# Minibinder variants against a fructose PTS IIA subunit

The target was subunit IIA of the fructose PTS transporter from Carnobacterium maltaromaticum. The binding site combined a largely nonpolar helical face near its C-terminus, a methionine-containing loop and a neighbouring group of charged side chains.

Target sequence: MNLLREELIDLESRATTQNEAFREIAKIAVKNGYGTDEKAIIASLVERESEGTTGMMDGFSIPHAKCSEISHPAIIILRMKNELEWNSLDGKPIKVIVSLLIPTEEAGTTHLKILAKVAKLLMNSEVKEGLKTTTNKLALIDLISRKIEM

Starting minibinder, 94 residues: SKKNLTPKEFEALLKKVQKMLDKENKGMLKYLERVKAKKDTLEIRTVIANFRVVVYVQKKDIKLLKNADEIEELVEYMKEMREVVFEKAEEILQ

Modelled complex:
Amino acid sequence: MNLLREELIDLESRATTQNEAFREIAKIAVKNGYGTDEKAIIASLVERESEGTTGMMDGFSIPHAKCSEISHPAIIILRMKNELEWNSLDGKPIKVIVSLLIPTEEAGTTHLKILAKVAKLLMNSEVKEGLKTTTNKLALIDLISRKIEM
Amino acid sequence: SKKNLTPKEFEALLKKVQKMLDKENKGMLKYLERVKAKKDTLEIRTVIANFRVVVYVQKKDIKLLKNADEIEELVEYMKEMREVVFEKAEEILQ
Repeated sequence: MNLLREELIDLESRATTQNEAFREIAKIAVKNGYGTDEKAIIASLVERESEGTTGMMDGFSIPHAKCSEISHPAIIILRMKNELEWNSLDGKPIKVIVSLLIPTEEAGTTHLKILAKVAKLLMNSEVKEGLKTTTNKLALIDLISRKIEM
Repeated sequence: SKKNLTPKEFEALLKKVQKMLDKENKGMLKYLERVKAKKDTLEIRTVIANFRVVVYVQKKDIKLLKNADEIEELVEYMKEMREVVFEKAEEILQ
């Protein structure tokens, strides 16, 4: 199972709240064989969020979850049609969500390894611009792969 | 330091490793805050925010490690992450 695939990307998400975004993330994961239980995945995302915001800078958030109902590691990318409130660190609403889902039974370092890749991706200006503006999912995946070595 | 640690010895090792990582990560954060003080940009704020999230996850994940090999991997990945943020911060200063 690839960590990032075209099917894990929604460049025109209609979510209007954080809860709707979490439901979309879980639905994408289950639909594409990355998870088995949408409710469990949503609960894990909510639990993580309750421990501190995942809303970062400049309209990006990185919601992440570890749960046993996730079958394979996944990066799920949503670009919002309309920006969302996320209690982000800079007070700005969220335009792009980069979500990380990890099976609980993966090696204890897998979560950190993949999160480090996501952090690198969000420090790259060309990748951040592509996440906000590209209209081509495959071009976005190619850009990410070239810059971050996914 | 040798294989075949008891559960209590392993827990003590995890605590010692976390203390070492806390010191190293705090040192990196102090450096990054100095960079921000000189040149407060979206780029340095992003580096700091992302590094803090990585540190947060590292603190959670260390409690779930099962053996010395996983400890070594975690330490190595944190070192690599510190190197990445250092290099990015140096680019910002240029």

Binder helix 2 ran from the target's Met57 loop towards target Glu51 and Lys66. Together with binder helix 3, it also covered the target helix spanning Thr109 to Met123. All structures and binding effects described here were computed, and none was measured. Each mutant was compared with the parent sequence, meaning the best design at that point.

## 1. Gln58Phe

Gln58Phe, in binder helix 2, was predicted to strengthen binding. Both the old glutamine and the new phenylalanine rested against target Leu112, and binder Glu70 picked up a contact with target Thr109. An aromatic ring probably made a better neighbour for leucine than a polar amide did. The replacement was carried forward.

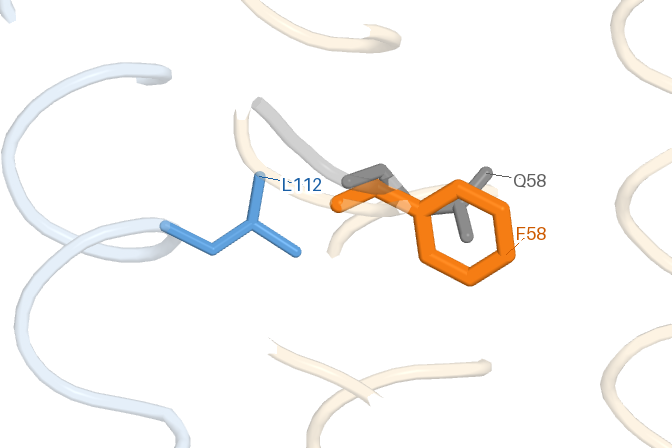
Gln58Phe beside target Leu112, with the old side chain in gray, the new one in orange and the target in blue. Dashes in these pictures mark polar contacts in a single prediction; the text goes by what most predictions agree on, which may be fewer bonds.

## 2. Asp61Gln

Predicted affinity was far lower with Asp61Gln in helix 2. The aspartate had formed a salt bridge with target Lys66, whereas the mutant could not be placed reliably on the target. Glutamine is longer and uncharged, so loss of the charge pair was a likely cause. The parent sequence kept Asp61.

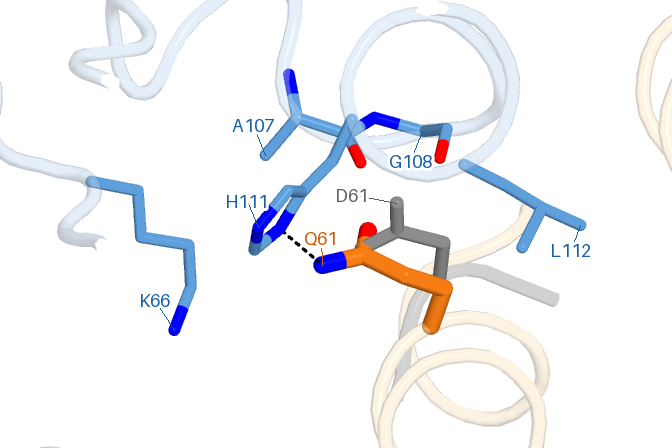
Asp61Gln with target Lys66, Ala107, Gly108, His111 and Leu112.

## 3. Met81Phe

The helix 3 mutant Met81Phe was superior by the score. Methionine had touched target Ala116, and phenylalanine reached both Ala116 and Ala119, although binder Glu70 lost its contact with target Thr109. Alanines a turn apart leave a shallow nonpolar patch on a helix, which the broad ring may have covered more fully. Phe81 joined the parent sequence.

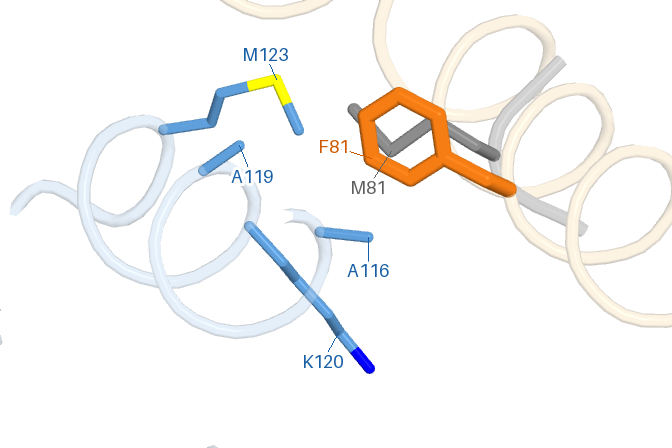
Met81Phe with target Ala116, Ala119, Lys120 and Met123.

## 4. Tyr56Asn

Tyr56Asn was expected to hurt binding. From helix 2, the tyrosine had lain against target Arg48 and hydrogen-bonded to target Glu51. Asparagine made no consistent contact, and binder Val57 also came away from target Leu112. Although polar, the new side chain was apparently too short to reach either of tyrosine's partners. Tyr56 was retained.

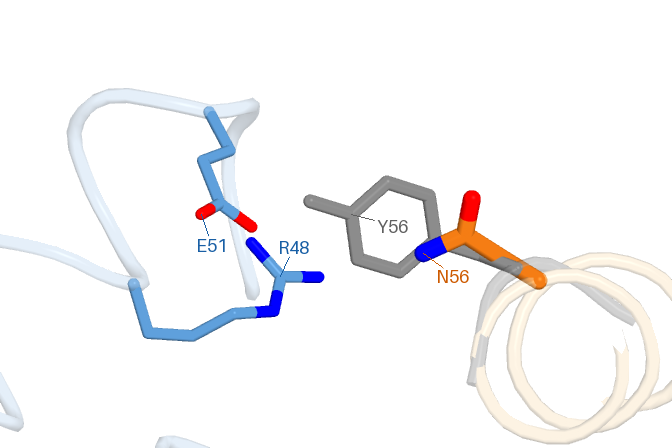
Tyr56Asn near target Arg48 and Glu51.

## 5. Lys60Glu

The predicted effect of Lys60Glu, a charge reversal in helix 2, was strongly negative. The salt bridge to target Glu51 disappeared, and the glutamate only grazed target Lys66. Binder Leu64 gained a contact with target Ala107, while binder Met78 lost one with target Leu112. Placing an acid near another acid probably exchanged attraction for repulsion. The mutant was set aside.

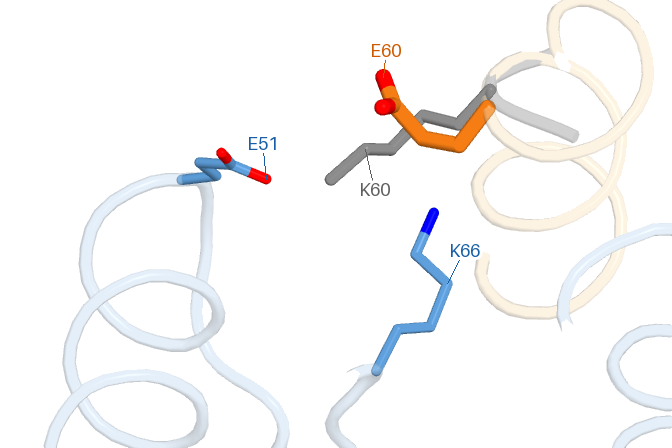
Lys60Glu with target Glu51 and Lys66.

## 6. Leu64Ser

Leu64Ser left predicted affinity about the same. At the end of helix 2, leucine had only brushed target Lys66, and serine made similarly faint contact with target Lys66 and Gly108. Binder Asp61 gained contacts with target His111 and the Leu112 backbone, and binder Phe81 reached target Met123, without net benefit. Position 64 appeared peripheral, and the parent sequence stayed as it was.

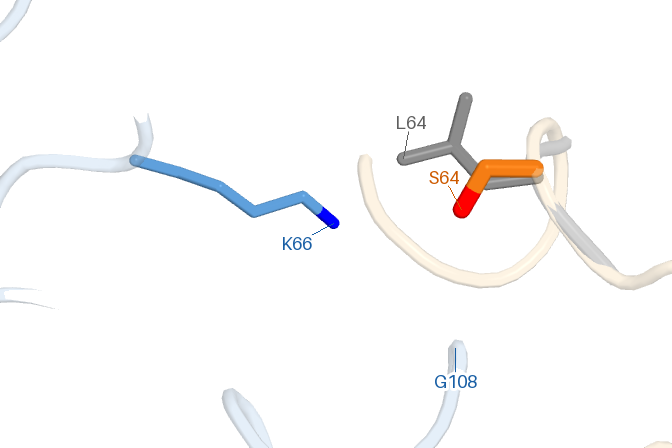
Leu64Ser near target Lys66 and Gly108.

## 7. Arg45Ala

Arg45Ala, in helix 2, was predicted to weaken binding greatly. Alanine still touched target Met57, as arginine had, but a methyl group offers much less surface and no charge. Farther away, binder Glu73 lost its hydrogen bond to target Thr109 and binder Val84 left target Lys120, while binder Asp61 gained contacts. Length, charge or both may have mattered. Arg45 was kept.

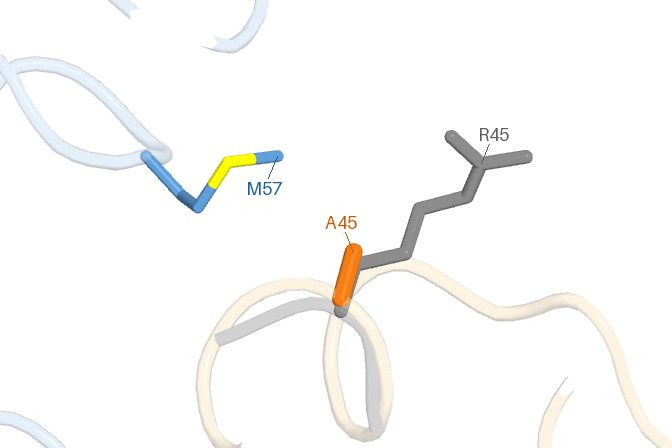
Arg45Ala beside target Met57.

## 8. Val47Leu

The Val47Leu mutant was far inferior by the score. Either side chain met target Met123 from helix 2, but with leucine, binder Ala49 parted from target Met57, binder Phe58 parted from target Leu112, and binder Glu73 lost its hydrogen bond to target Thr109. New contacts at binder Asp61 did not compensate. Such scattered changes suggested that the longer side chain had shifted the binder's seating. The replacement was dropped.

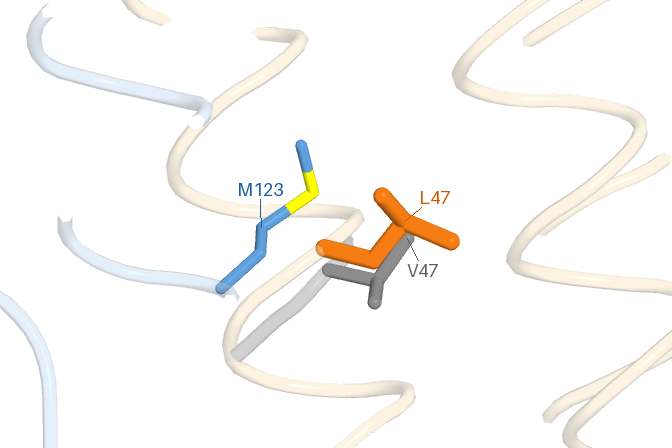
Val47Leu beside target Met123.

## 9. Leu74Arg

With Leu74Arg in helix 3, predicted affinity was lower. Arginine preserved the leucine's contact with target Leu112, but binder Val57 lost its own contact with that residue. A long, charged side chain probably fitted poorly into the nonpolar cluster there. The parent sequence was unchanged.

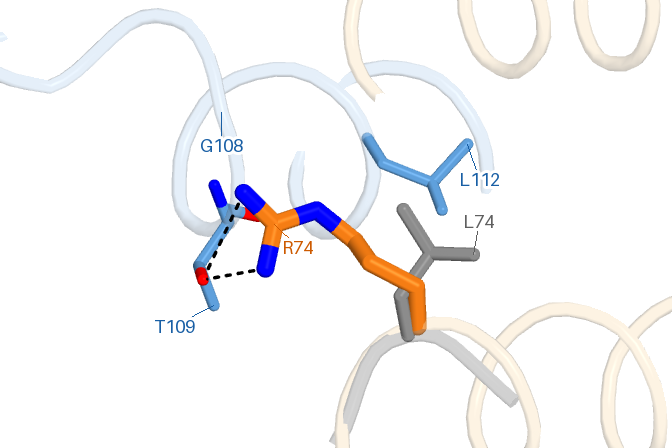
Leu74Arg with target Gly108, Thr109 and Leu112.

## 10. Arg45Tyr

Arg45Tyr was expected to hurt binding severely. Arginine had rested on target Met57, but the mutant gave no dependable model of the complex, so its contacts could not be read. Taken with the alanine result, this suggested that bulk alone was insufficient and that a rigid ring could not stand in for a flexible, basic chain. Arginine again stayed.

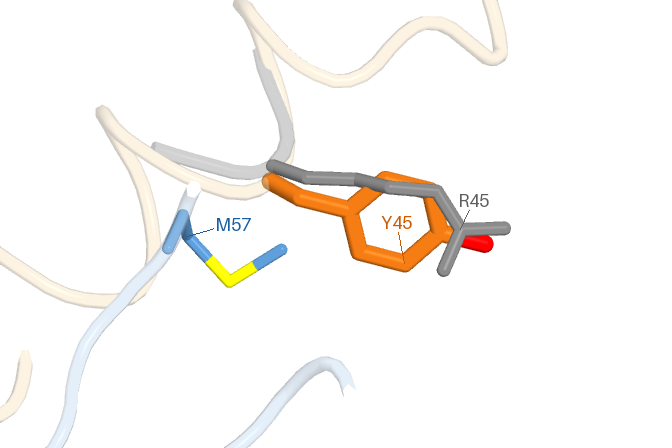
Arg45Tyr laid onto the parent's pose, beside target Met57.

## 11. Val53Tyr

The predicted effect of Val53Tyr in helix 2 was roughly neutral. Tyrosine kept valine's contacts with target Met56, Ile62 and Leu115, added target His64, and hydrogen-bonded to both His64 and the Ile62 backbone. Meanwhile, binder Glu73 lost its hydrogen bond to target Thr109, and binder Met78 left target Leu112. Local gains may therefore have been cancelled along helix 3. Val53 remained in the parent sequence.

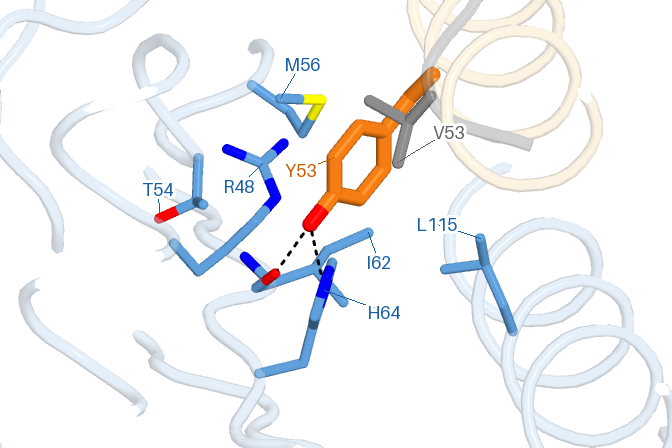
Val53Tyr among target Met56, Ile62, His64 and Leu115.

## 12. Leu74Val

Leu74Val was expected to help binding. Leucine had contacted target Leu112, while valine met both that residue and target Thr109. Binder Glu70 also settled against Thr109, although binder Glu73 lost its hydrogen bond to it. In contrast to arginine, a compact nonpolar side chain may have let helix 3 sit closer to the target. Val74 was carried forward.

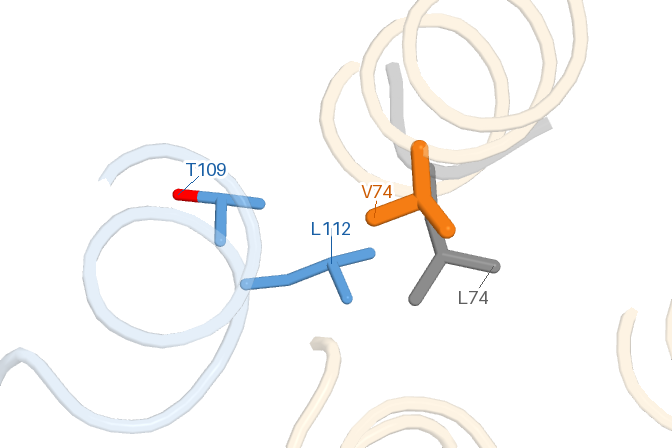
Leu74Val with target Thr109 and Leu112.

## 13. Phe58Arg

Predicted affinity was much lower for Phe58Arg. The phenylalanine had leaned on target Leu112, and with arginine no trustworthy arrangement of the complex emerged. Like the earlier comparison with glutamine, this pointed to a preference for a nonpolar side chain, perhaps because a charge would be costly to bury here. Phe58 was retained.

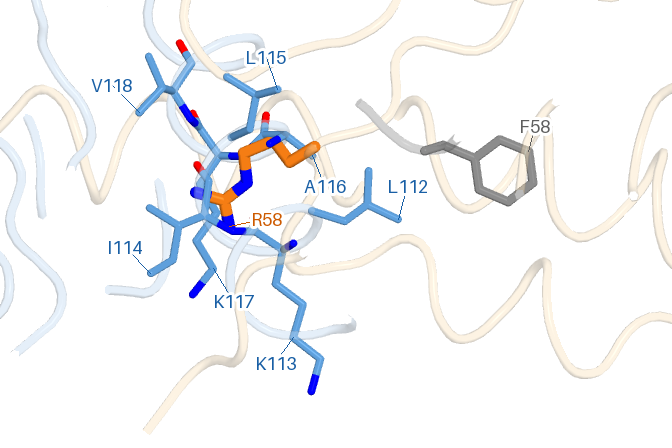
Phe58Arg laid onto the parent's pose, with target residues Leu112 through Val118.

## 14. Arg45Lys

The Arg45Lys mutant was about level with the parent sequence by the score. Lysine lay against target Met57 just as arginine had, and no other contacts changed. Unlike alanine and tyrosine, both have a long, flexible stem and a positive tip, which was probably what the position needed. The contacts did not reveal a partner for that charge. The replacement was not adopted.

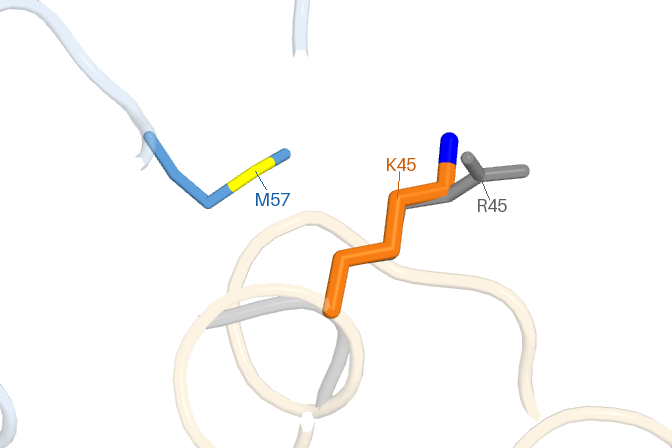
Arg45Lys beside target Met57.

## 15. Tyr77Ile

Tyr77Ile, in helix 3, was predicted to strengthen binding greatly. Tyrosine had touched target Lys113, and isoleucine reached target Leu112 as well. Binder Glu70 gained a hydrogen bond to the backbone of target Gly108, and binder Glu73 regained one to target Thr109. Binder Asn50 lost its packing against target Ala119, and binder Asp61 lost a hydrogen bond to target His111. The smaller, branched side chain probably filled out the cluster around target Leu112 and improved the seating of helix 3. Ile77 entered the parent sequence.

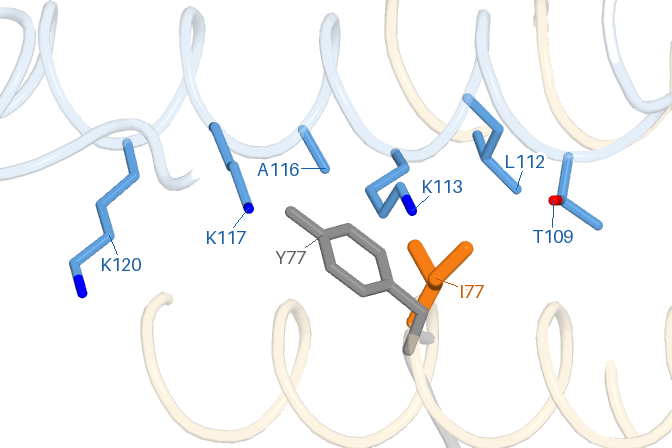
Tyr77Ile with target Thr109, Leu112, Lys113 and Ala116.

## 16. Val54Trp

For Val54Trp in helix 2, the predicted effect was sharply negative. Valine had fitted against target Leu115 and Ala116. Tryptophan kept both, and added packing and a backbone hydrogen bond at target Leu112. Despite further gains elsewhere, binder Asn50, Glu70 and Glu73 lost their hydrogen bonds to target Ala119, Gly108 and Thr109, respectively. The large ring may have acted as a wedge in an already close interface. Val54 stayed.

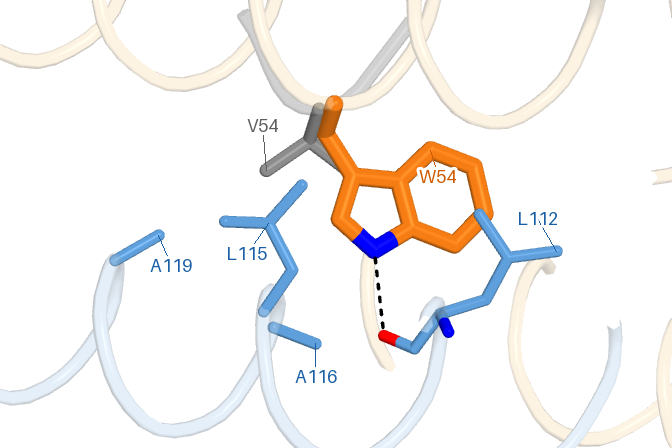
Val54Trp with target Leu112, Leu115, Ala116 and Ala119.

## 17. Val84Ala

Val84Ala, in helix 3, was expected neither to help nor to hurt. Alanine maintained valine's contact with target Lys120. Binder Val85 and Lys88 came against target Met123 as binder Phe81 left it, and binder Asp61 hydrogen-bonded to target His111. The interface seemed able to absorb the smaller side chain by rearranging. The parent sequence kept Val84.

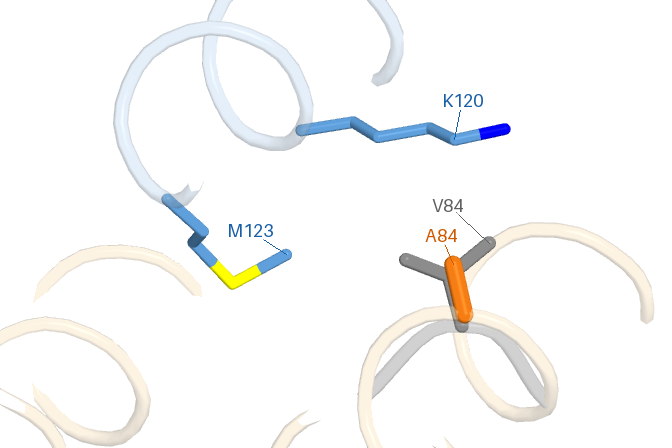
Val84Ala near target Lys120 and Met123.

## 18. Phe81Arg

Phe81Arg was inferior by the score. The ring had covered target Ala116, Ala119 and Met123. Arginine stayed on Ala116 and hydrogen-bonded to its backbone, but exchanged the other partners for target Lys120. Binder Val54 also left target Leu115, and binder Lys88 lost a hydrogen bond to the backbone of target Met123. Poorer coverage of the nonpolar patch, and possibly a positive charge near a lysine, could account for the result. Phe81 was kept.

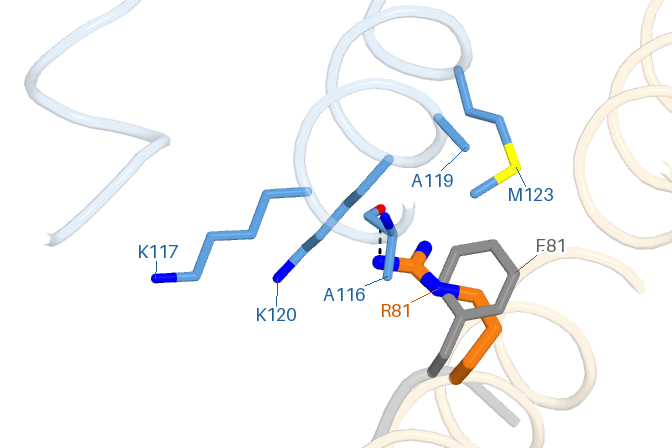
Phe81Arg with target Ala116, Ala119, Lys120 and Met123.

## The resulting design

The best design was Gln58Phe/Leu74Val/Tyr77Ile/Met81Phe. Its predicted affinity was far higher than that of the starting minibinder, and its interface was modelled with confidence.

Final sequence: SKKNLTPKEFEALLKKVQKMLDKENKGMLKYLERVKAKKDTLEIRTVIANFRVVVYVFKKDIKLLKNADEIEEVVEIMKEFREVVFEKAEEILQ

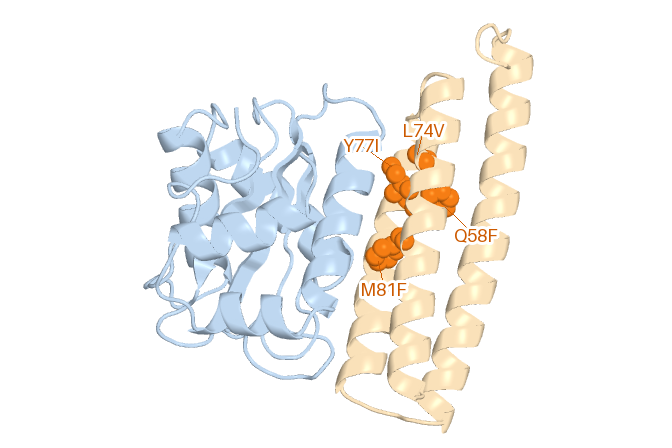
The whole final complex, with the target in pale blue, the binder in pale orange and the side chains that differ from the start as orange spheres.

## What the predictions favored

The predictions favored a closely fitted nonpolar cluster around target Leu112, supplied by binder Val57, Phe58, Val74, Ile77 and Met78. The preferred shape depended on position. Phenylalanine suited binder position 58, and also position 81 over target Ala116, Ala119 and Met123. Compact branched side chains suited binder positions 74 and 77, with Ile77 giving the largest predicted gain.

Beside this cluster, the models favored complementary polar groups: binder Lys60 opposite target Glu51, binder Asp61 opposite target Lys66, and binder Tyr56 reaching target Arg48 and Glu51. Next to target Met57, binder position 45 did best with a long, basic side chain, either arginine or lysine. The binder tolerated Tyr53, Ser64 and Ala84 individually, without predicted benefit.

The changes to avoid in the binder were arginine at the nonpolar positions 58, 74 and 81, loss of either salt bridge at 60 and 61, a short side chain at 56, and alanine or tyrosine at 45. Binder positions 47 and 54 were best left as valine, since the larger side chains tried there greatly lowered predicted affinity even while keeping or adding local contacts.